The binder, an antibody Fv, covered a stretch of β-strands and nearby loops on a DUF2147 domain-containing protein from Gammaproteobacteria. The surface combined a hydrophobic turn with lysines and acidic residues around it.

Target sequence: MKMPLISTSLSVLCGLLLLTTAQAADPHSPVGQWKTIDDKSGKPKSIVQITEDNGILTGKIVELLEGAAEKTCSKCEGNLQDKPLVGMRILWDLKKDGDEWIDGKIFNPADGGTYTSKAKLSSNGKTLEVTGKWMFFSKQQQWQRVN

Starting design: VH: QVQLQQSGADLVRPGASVKLSCTASGFTFKDNFMHWVKQRPEQGLEWIGRIDPENGKTKYAPKFQDKATLTADTSSNTAYLQLSSLTSEDTAVYYCGRGNRAISWGQGTTLTVSS VL: DIVMTQSQKLMSTSVGDRVSITCKASQIVGRYVAWYQQKPGQSPKPLIYLASNRATGVPDRFTGSGSGTDFTLTINNVQSDDLADYFCLQAKYMPITFGAGTKLELK

A model of the two together, with the target as the first chain:
Amino acid sequence: MKMPLISTSLSVLCGLLLLTTAQAADPHSPVGQWKTIDDKSGKPKSIVQITEDNGILTGKIVELLEGAAEKTCSKCEGNLQDKPLVGMRILWDLKKDGDEWIDGKIFNPADGGTYTSKAKLSSNGKTLEVTGKWMFFSKQQQWQRVN
Amino acid sequence: QVQLQQSGADLVRPGASVKLSCTASGFTFKDNFMHWVKQRPEQGLEWIGRIDPENGKTKYAPKFQDKATLTADTSSNTAYLQLSSLTSEDTAVYYCGRGNRAISWGQGTTLTVSS
Amino acid sequence: DIVMTQSQKLMSTSVGDRVSITCKASQIVGRYVAWYQQKPGQSPKPLIYLASNRATGVPDRFTGSGSGTDFTLTINNVQSDDLADYFCLQAKYMPITFGAGTKLELK
Repeated sequence: MKMPLISTSLSVLCGLLLLTTAQAADPHSPVGQWKTIDDKSGKPKSIVQITEDNGILTGKIVELLEGAAEKTCSKCEGNLQDKPLVGMRILWDLKKDGDEWIDGKIFNPADGGTYTSKAKLSSNGKTLEVTGKWMFFSKQQQWQRVN
Repeated sequence: QVQLQQSGADLVRPGASVKLSCTASGFTFKDNFMHWVKQRPEQGLEWIGRIDPENGKTKYAPKFQDKATLTADTSSNTAYLQLSSLTSEDTAVYYCGRGNRAISWGQGTTLTVSS
Repeated sequence: DIVMTQSQKLMSTSVGDRVSITCKASQIVGRYVAWYQQKPGQSPKPLIYLASNRATGVPDRFTGSGSGTDFTLTINNVQSDDLADYFCLQAKYMPITFGAGTKLELK
């Protein structure tokens, strides 16, 4: 964690705490937390945390919400069958190309499919359109920024 | 609501070419693979190919590589299937389909090649 | 090309019955199998994708199962509206290939 030279003084009002939270919001980056929506119910399904390492994006489920039908992956194959959804990596290998992040992978626990992925931010940075394509099929989702 | 509206039935002579159309609504056209399938009563369903409307890239079944040309126009949300050097074997119902999780089909276009 | 074999060409059943329609791939296709319903004069309607996921609007009495090479579509509590051809396809390898279909009829 790279801390600025800003004081850690306990006498600091909530202002310094506010300064540390300001570092998390970049409307031009997918890094942060995103709310996903269940297609059938329209209810929030999960919170996905997107992080970046050496320009590559990774996304993990960090919380399940009201619209989540299951807590484990019943549609998964092999050693992931019935594993917990919280902590599961579902988005990986995304690389920036212009105004998009491309050539990644997305796993959809609801159908058990893995797709080649790209992501595109809305102009205001509040919505992330995540597209998954596999040789013959595609799927699009709209994720809403939480922080 | 997702809809795929295909062009009407066509009657053509052997040796001609034909261009069938499939107009999409209710989804983001450029983000969805578009498929074409041939159906004949005795031979069943045969996959012709698919196109990615975003970039125009195609994949064809080997038997259709020299018969079919797939194109897409994102300004009109329309996918096209062109069939060349028509013979009686090209008489069939042709379906377009949206490749989203599963293939969702249009209503079909009947092509009759008559000598 | 991968051959998708539906060994049952015709099945006779009664309203309320449970029927199972099978599909066998000539090589391993994992879960990349879908099931379709087609009524005379109509386009195919998706039922199942990725072996076991119901398509939008499909009643839960339709279920899909299988992985690898052997796949089954099960229809519980058959209704008269279920009279149709049912076919599988595989989408693991190019080209997409289809089963020849199983016709479901009453009686």

All structures here were computed, and every verdict on binding was drawn from those models rather than from measurement. HC and LC mark the binder's heavy and light chains, each numbered sequentially rather than by an antibody scheme.

At the start, target Phe136 sat among HC Phe33, His35 and Trp47 and LC Ala91, Met94 and Ile96. Target Phe137 lay against HC Phe33, HC Ile103 and LC Ala91.

## Step 1: HC 54 and 99, LC 53

Tyrosine in place of HC Glu54, serine in place of HC Gly99 and aspartate in place of LC Asn53 weakened predicted binding. The variant could not be placed reliably on the target, so its contacts were unknown. HC Glu54, in CDR-H2, had formed salt bridges with target Lys118 and Lys133, which tyrosine could not replace. HC Gly99 had paired backbones with target Ser138, and LC Asn53 had hydrogen-bonded to target Lys75 and Asp111. Any of the changes could have been responsible.

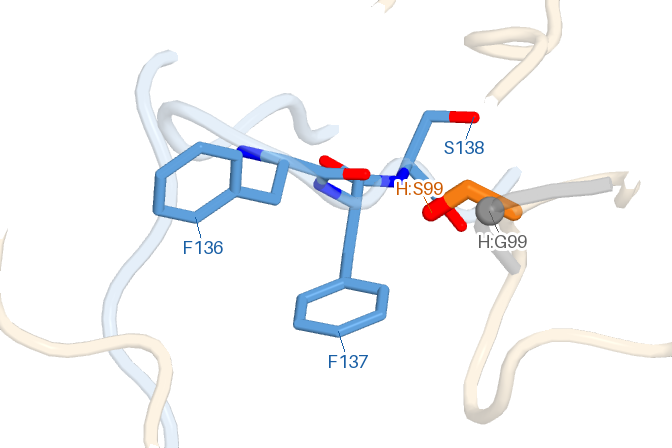
Serine (orange) in place of HC Gly99 (gray), overlaid on the earlier pose beside target Phe136, Phe137 and Ser138 (blue). In every panel, a dashed line is a polar contact in that particular model; the description keeps to bonds found in a majority of the models.

## Step 2: HC 31 and 100, LC 91

With asparagine in place of HC Asp31, aspartate in place of HC Asn100 and tyrosine in place of LC Ala91, predicted binding was weaker. No dependable model of the complex emerged. LC Ala91, in CDR-L3, had touched target Phe136 and Phe137, so tyrosine may have crowded them, outweighing any relief from removing the HC Asp31 charge near target Glu129.

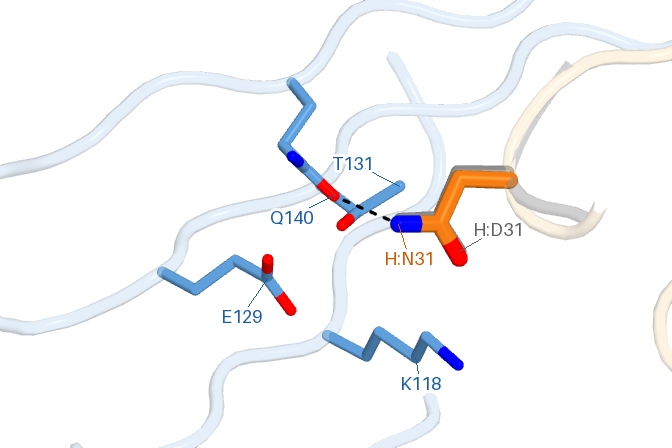
Asparagine in place of HC Asp31, near target Lys118, Glu129, Thr131 and Gln140.

## Step 3: HC 32 and 101, LC 93

Threonine in place of HC Asn32, proline in place of HC Arg101 and phenylalanine in place of LC Tyr93 left predicted binding essentially unchanged. In CDR-H3, proline gave up a salt bridge to target Asp39, but removed a positive charge beside target Lys139 and rested against target Phe137. These effects may have cancelled. The other substituted residues stayed peripheral, and the starting design remained the current lead.

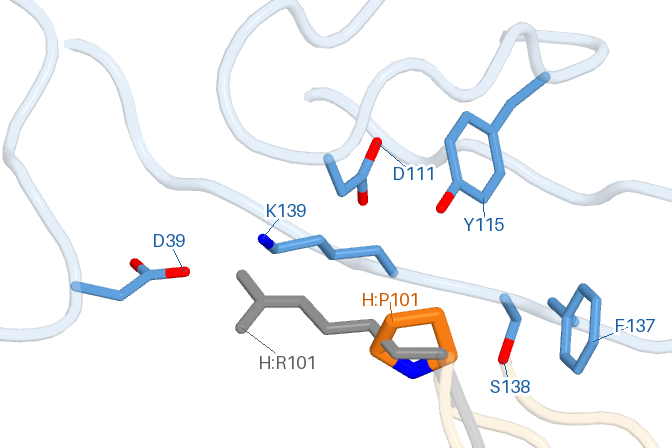
Proline in place of HC Arg101, with target Asp39, Phe137 and Lys139.

## Step 4: HC 103

Leucine in place of HC Ile103 gave weaker predicted binding. This CDR-H3 isoleucine had leaned on target Phe137, whereas the variant's placement was uncertain. Since the side chains are alike in size and hydrophobicity, their branching probably mattered.

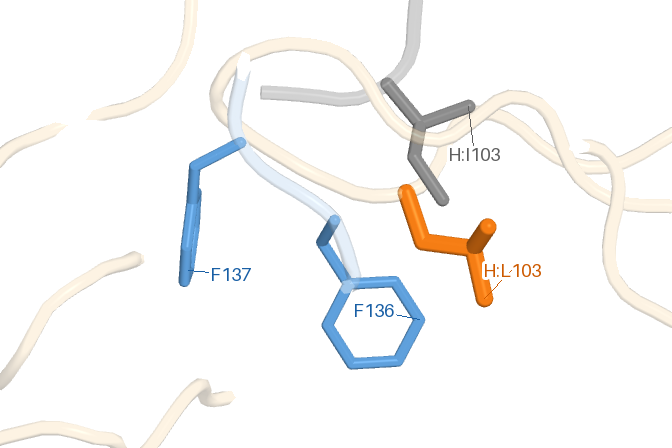
Leucine in place of HC Ile103, beside target Phe136 and Phe137.

## Step 5: LC 53

Glutamate in place of LC Asn53 strengthened predicted binding, and the variant became the current lead. This CDR-L2 position traded hydrogen bonds with target Lys75 and the Asp111 backbone for a salt bridge with target Lys40. An acid plausibly suited these lysine-bearing loops. The shorter aspartate in step 1 had come with other substitutions, so it offered no clean comparison.

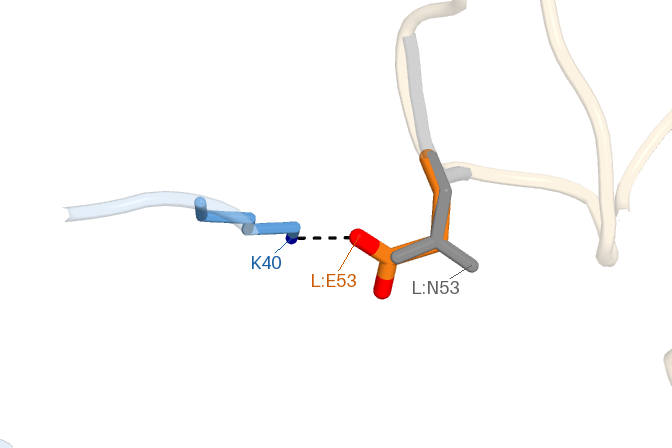
Glutamate in place of LC Asn53 near target Lys40, with the earlier binder overlaid on the new pose.

## Step 6: HC 101, LC 32 and 52

With tyrosine in place of HC Arg101, arginine in place of LC Tyr32 and aspartate in place of LC Ser52, predicted binding was stronger, and all were kept. HC Tyr101 hydrogen-bonded to target Asp39 and lay against target Lys139 without arginine's repelling charge. Neither LC position had held a steady contact in the preceding lead. Now LC Arg32 rested on target Trp134, while LC Asp52 grazed target Lys75. The gain could not be assigned to any one substitution.

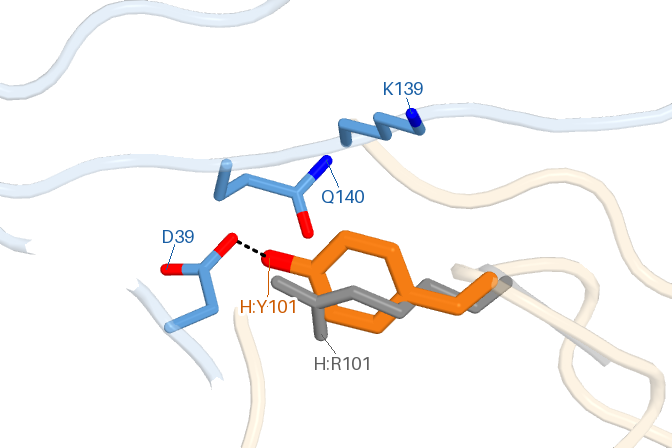
Tyrosine in place of HC Arg101, with target Asp39, Lys139 and Gln140.

## Step 7: HC 101, LC 91

Phenylalanine in place of HC Tyr101 and arginine in place of LC Ala91 made predicted binding far weaker. The complex could not be modelled with confidence. Phenylalanine lacked the hydroxyl for bonding to target Asp39, and arginine may have forced a long, charged side chain against target Phe137.

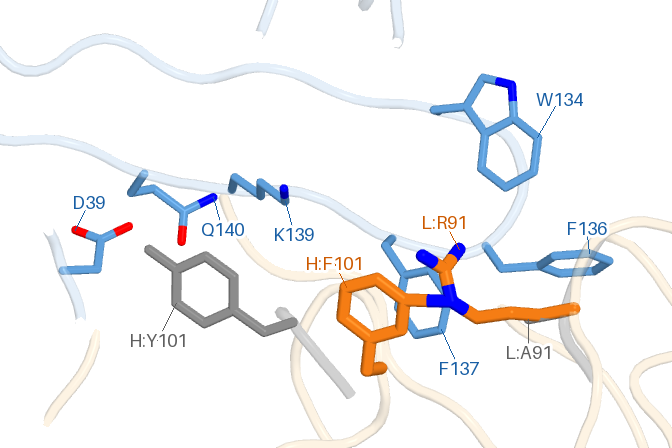
Phenylalanine in place of HC Tyr101 and arginine in place of LC Ala91, overlaid on the earlier pose with target Asp39, Phe136 and Phe137.

## Step 8: HC 33, LC 31

Leucine in place of HC Phe33 and tyrosine in place of LC Arg31 produced stronger predicted binding and a new current lead. In CDR-H1, leucine let go of target Lys133 and Met135, kept Phe136 and Phe137, and hydrogen-bonded through its backbone to target Ser138. In CDR-L1, tyrosine lay against target Lys75 as arginine had in the preceding lead, probably with less repulsion.

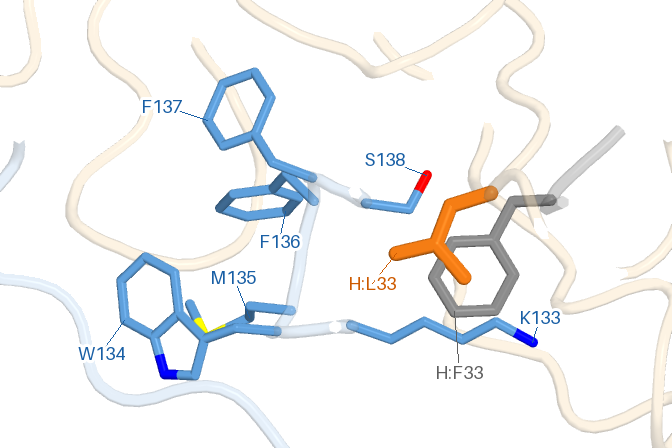
Leucine in place of HC Phe33, along target Lys133 through Ser138.

## Step 9: HC 30, LC 31

Alanine in place of HC Lys30 and arginine in place of LC Tyr31 weakened predicted binding. Alanine kept the backbone hydrogen bond to target Lys133 and removed a like charge near target Lys118, but arginine restored one beside target Lys75. The backbone bonds from HC Leu33 to target Ser138 and from LC Leu50 to target Lys75 also vanished. This suggested, without proving, that LC Tyr31 had helped in step 8.

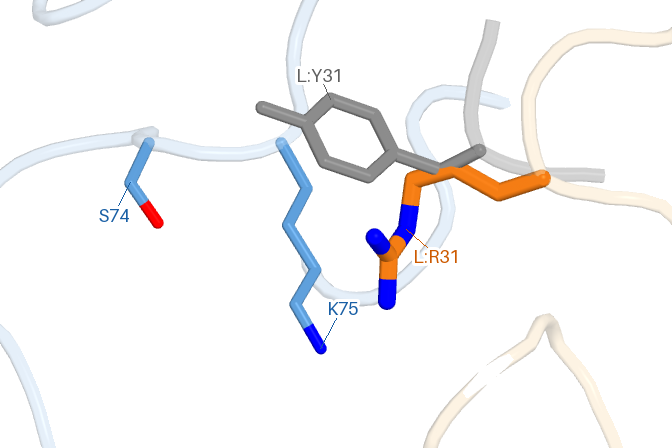
Arginine in place of LC Tyr31, beside target Ser74 and Lys75.

## Step 10: HC 101, LC 49 and 96

Alanine in place of HC Tyr101, glutamate in place of LC Tyr49 and phenylalanine in place of LC Ile96 led to weaker predicted binding. The framework glutamate gained a salt bridge to target Lys40, but alanine lost hold of target Asp39. LC Phe96 touched target Met135 and Phe136, while HC Trp47 and LC Met94 lost contact with the latter. The larger ring may have distorted the pocket.

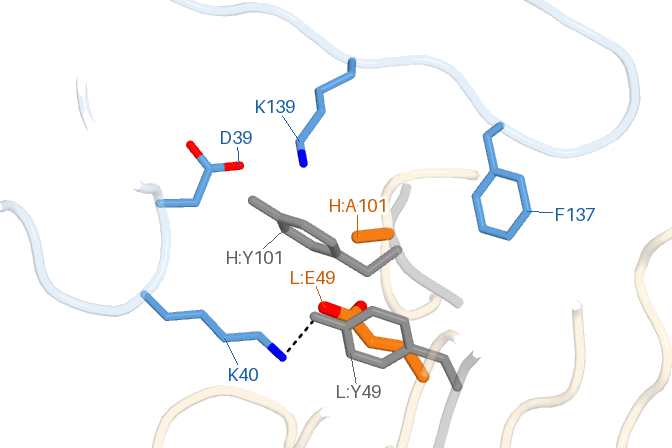
Alanine in place of HC Tyr101 and glutamate in place of LC Tyr49, with target Asp39, Lys40, Phe137 and Lys139.

## Step 11: HC 33, LC 49 and 50

With tyrosine in place of HC Leu33, tryptophan in place of LC Tyr49 and proline in place of LC Leu50, predicted binding came out weaker. Tyrosine spread across target Lys133 through Phe137, and tryptophan reached target Phe137. Proline lost the backbone hydrogen bond to target Lys75 and may have strained CDR-L2, though the contacts gave no clear explanation.

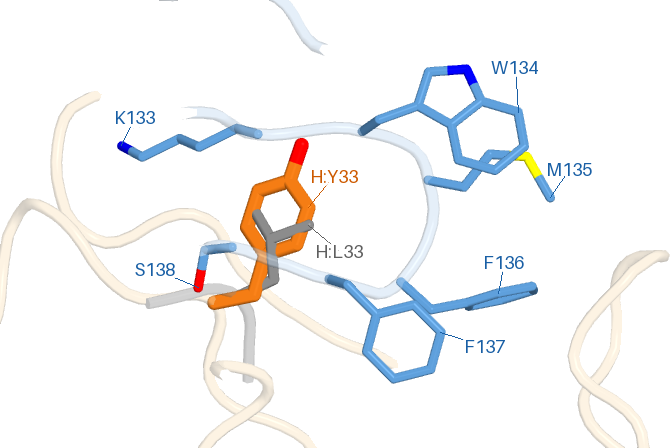
Tyrosine in place of HC Leu33, along target Lys133 through Ser138.

## Step 12: HC 32, 100 and 101

Tyrosine in place of HC Asn32, glutamine in place of HC Asn100 and threonine in place of HC Tyr101 made predicted binding stronger, and this became the current lead. HC Tyr32 settled against target Ser138 and Gln140, which asparagine had only brushed. HC Gln100 and Thr101 made little contact, and the hydrogen bond to target Asp39 was lost. Fuller coverage of the strand by HC Tyr32 was a plausible cause, though it was not tested alone.

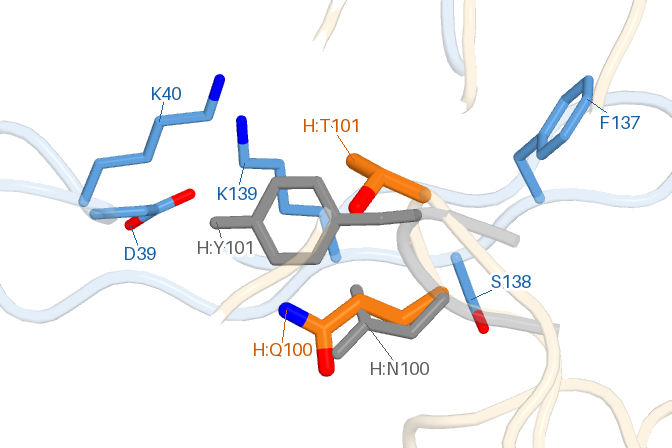
Threonine in place of HC Tyr101 and glutamine in place of HC Asn100, near target Asp39, Phe137, Ser138 and Lys139.

## Step 13: HC 33, LC 31 and 91

Arginine in place of HC Leu33, tryptophan in place of LC Tyr31 and leucine in place of LC Ala91 left predicted binding much weaker. Arginine added a hydrogen bond to the target Trp134 backbone, but put a charge against target Phe136 and Phe137. Tryptophan still met target Lys75. LC Leu91 lost contact with target Phe136, and HC Gly99 lost a hydrogen bond to target Ser138, suggesting that the hydrophobic turn fitted less well.

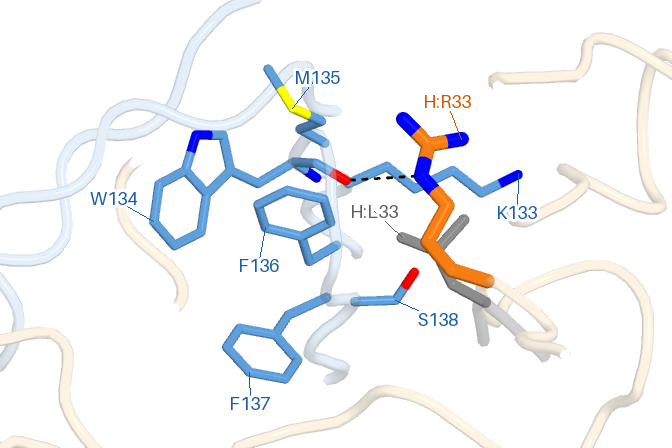
Arginine in place of HC Leu33, along target Lys133 through Ser138.

## Step 14: HC 32 and 33, LC 49

Valine in place of HC Tyr32, tyrosine in place of HC Leu33 and phenylalanine in place of LC Tyr49 resulted in weaker predicted binding. Valine kept target Ser138 but fell short of Gln140, and LC Phe49 lost a faint contact with target Lys40. As in step 11, HC Tyr33 touched more of the turn without the variant improving.

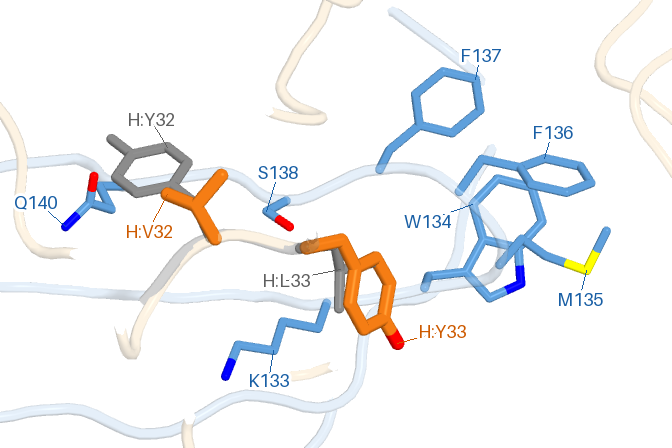
Tyrosine in place of HC Leu33 and valine in place of HC Tyr32, with target Lys133 through Ser138 and Gln140.

## The resulting design

The design from step 12 was best overall, with far stronger predicted binding than the start. It carried HC Tyr32, Leu33, Gln100 and Thr101, and LC Tyr31, Arg32, Asp52 and Glu53.

Final sequence: VH: QVQLQQSGADLVRPGASVKLSCTASGFTFKDYLMHWVKQRPEQGLEWIGRIDPENGKTKYAPKFQDKATLTADTSSNTAYLQLSSLTSEDTAVYYCGRGQTAISWGQGTTLTVSS VL: DIVMTQSQKLMSTSVGDRVSITCKASQIVGYRVAWYQQKPGQSPKPLIYLADERATGVPDRFTGSGSGTDFTLTINNVQSDDLADYFCLQAKYMPITFGAGTKLELK

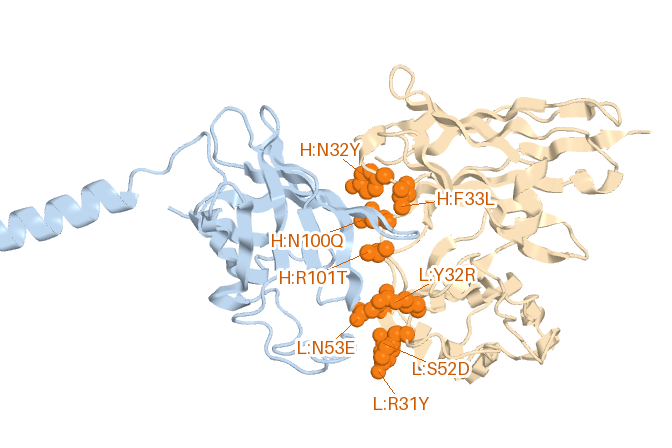
The final complex, with the target pale blue, the binder pale orange and side chains that differ from the start as orange spheres.

## What the predictions favored

The predictions favored a close-fitting hydrophobic pocket for target Phe136, built from HC Leu33, His35 and Trp47 and LC Ala91, Met94 and Ile96, with HC Leu33 and LC Ala91 also meeting target Phe137. Alongside it, HC Gly99 paired backbones with target Ser138, and an aromatic ring at HC 32 covered target Ser138 and Gln140.

Around this core, the models favored acids facing lysines: HC Asp52 and Glu54 toward target Lys133 and Lys118, and LC Asp52 and Glu53 toward target Lys75 and Lys40. Neutral tyrosine at LC 31 lay beside target Lys75, and arginine at LC 32 against target Trp134. Only LC Glu53 had its predicted benefit shown in isolation.

The changes to avoid were leucine at HC 103 and, on evidence from combined substitutions, larger side chains at LC 91, tyrosine or arginine at HC 33, and positive charge beside target Lys75. Stronger predicted binding appeared to depend more on fit and matched charge than on added contact.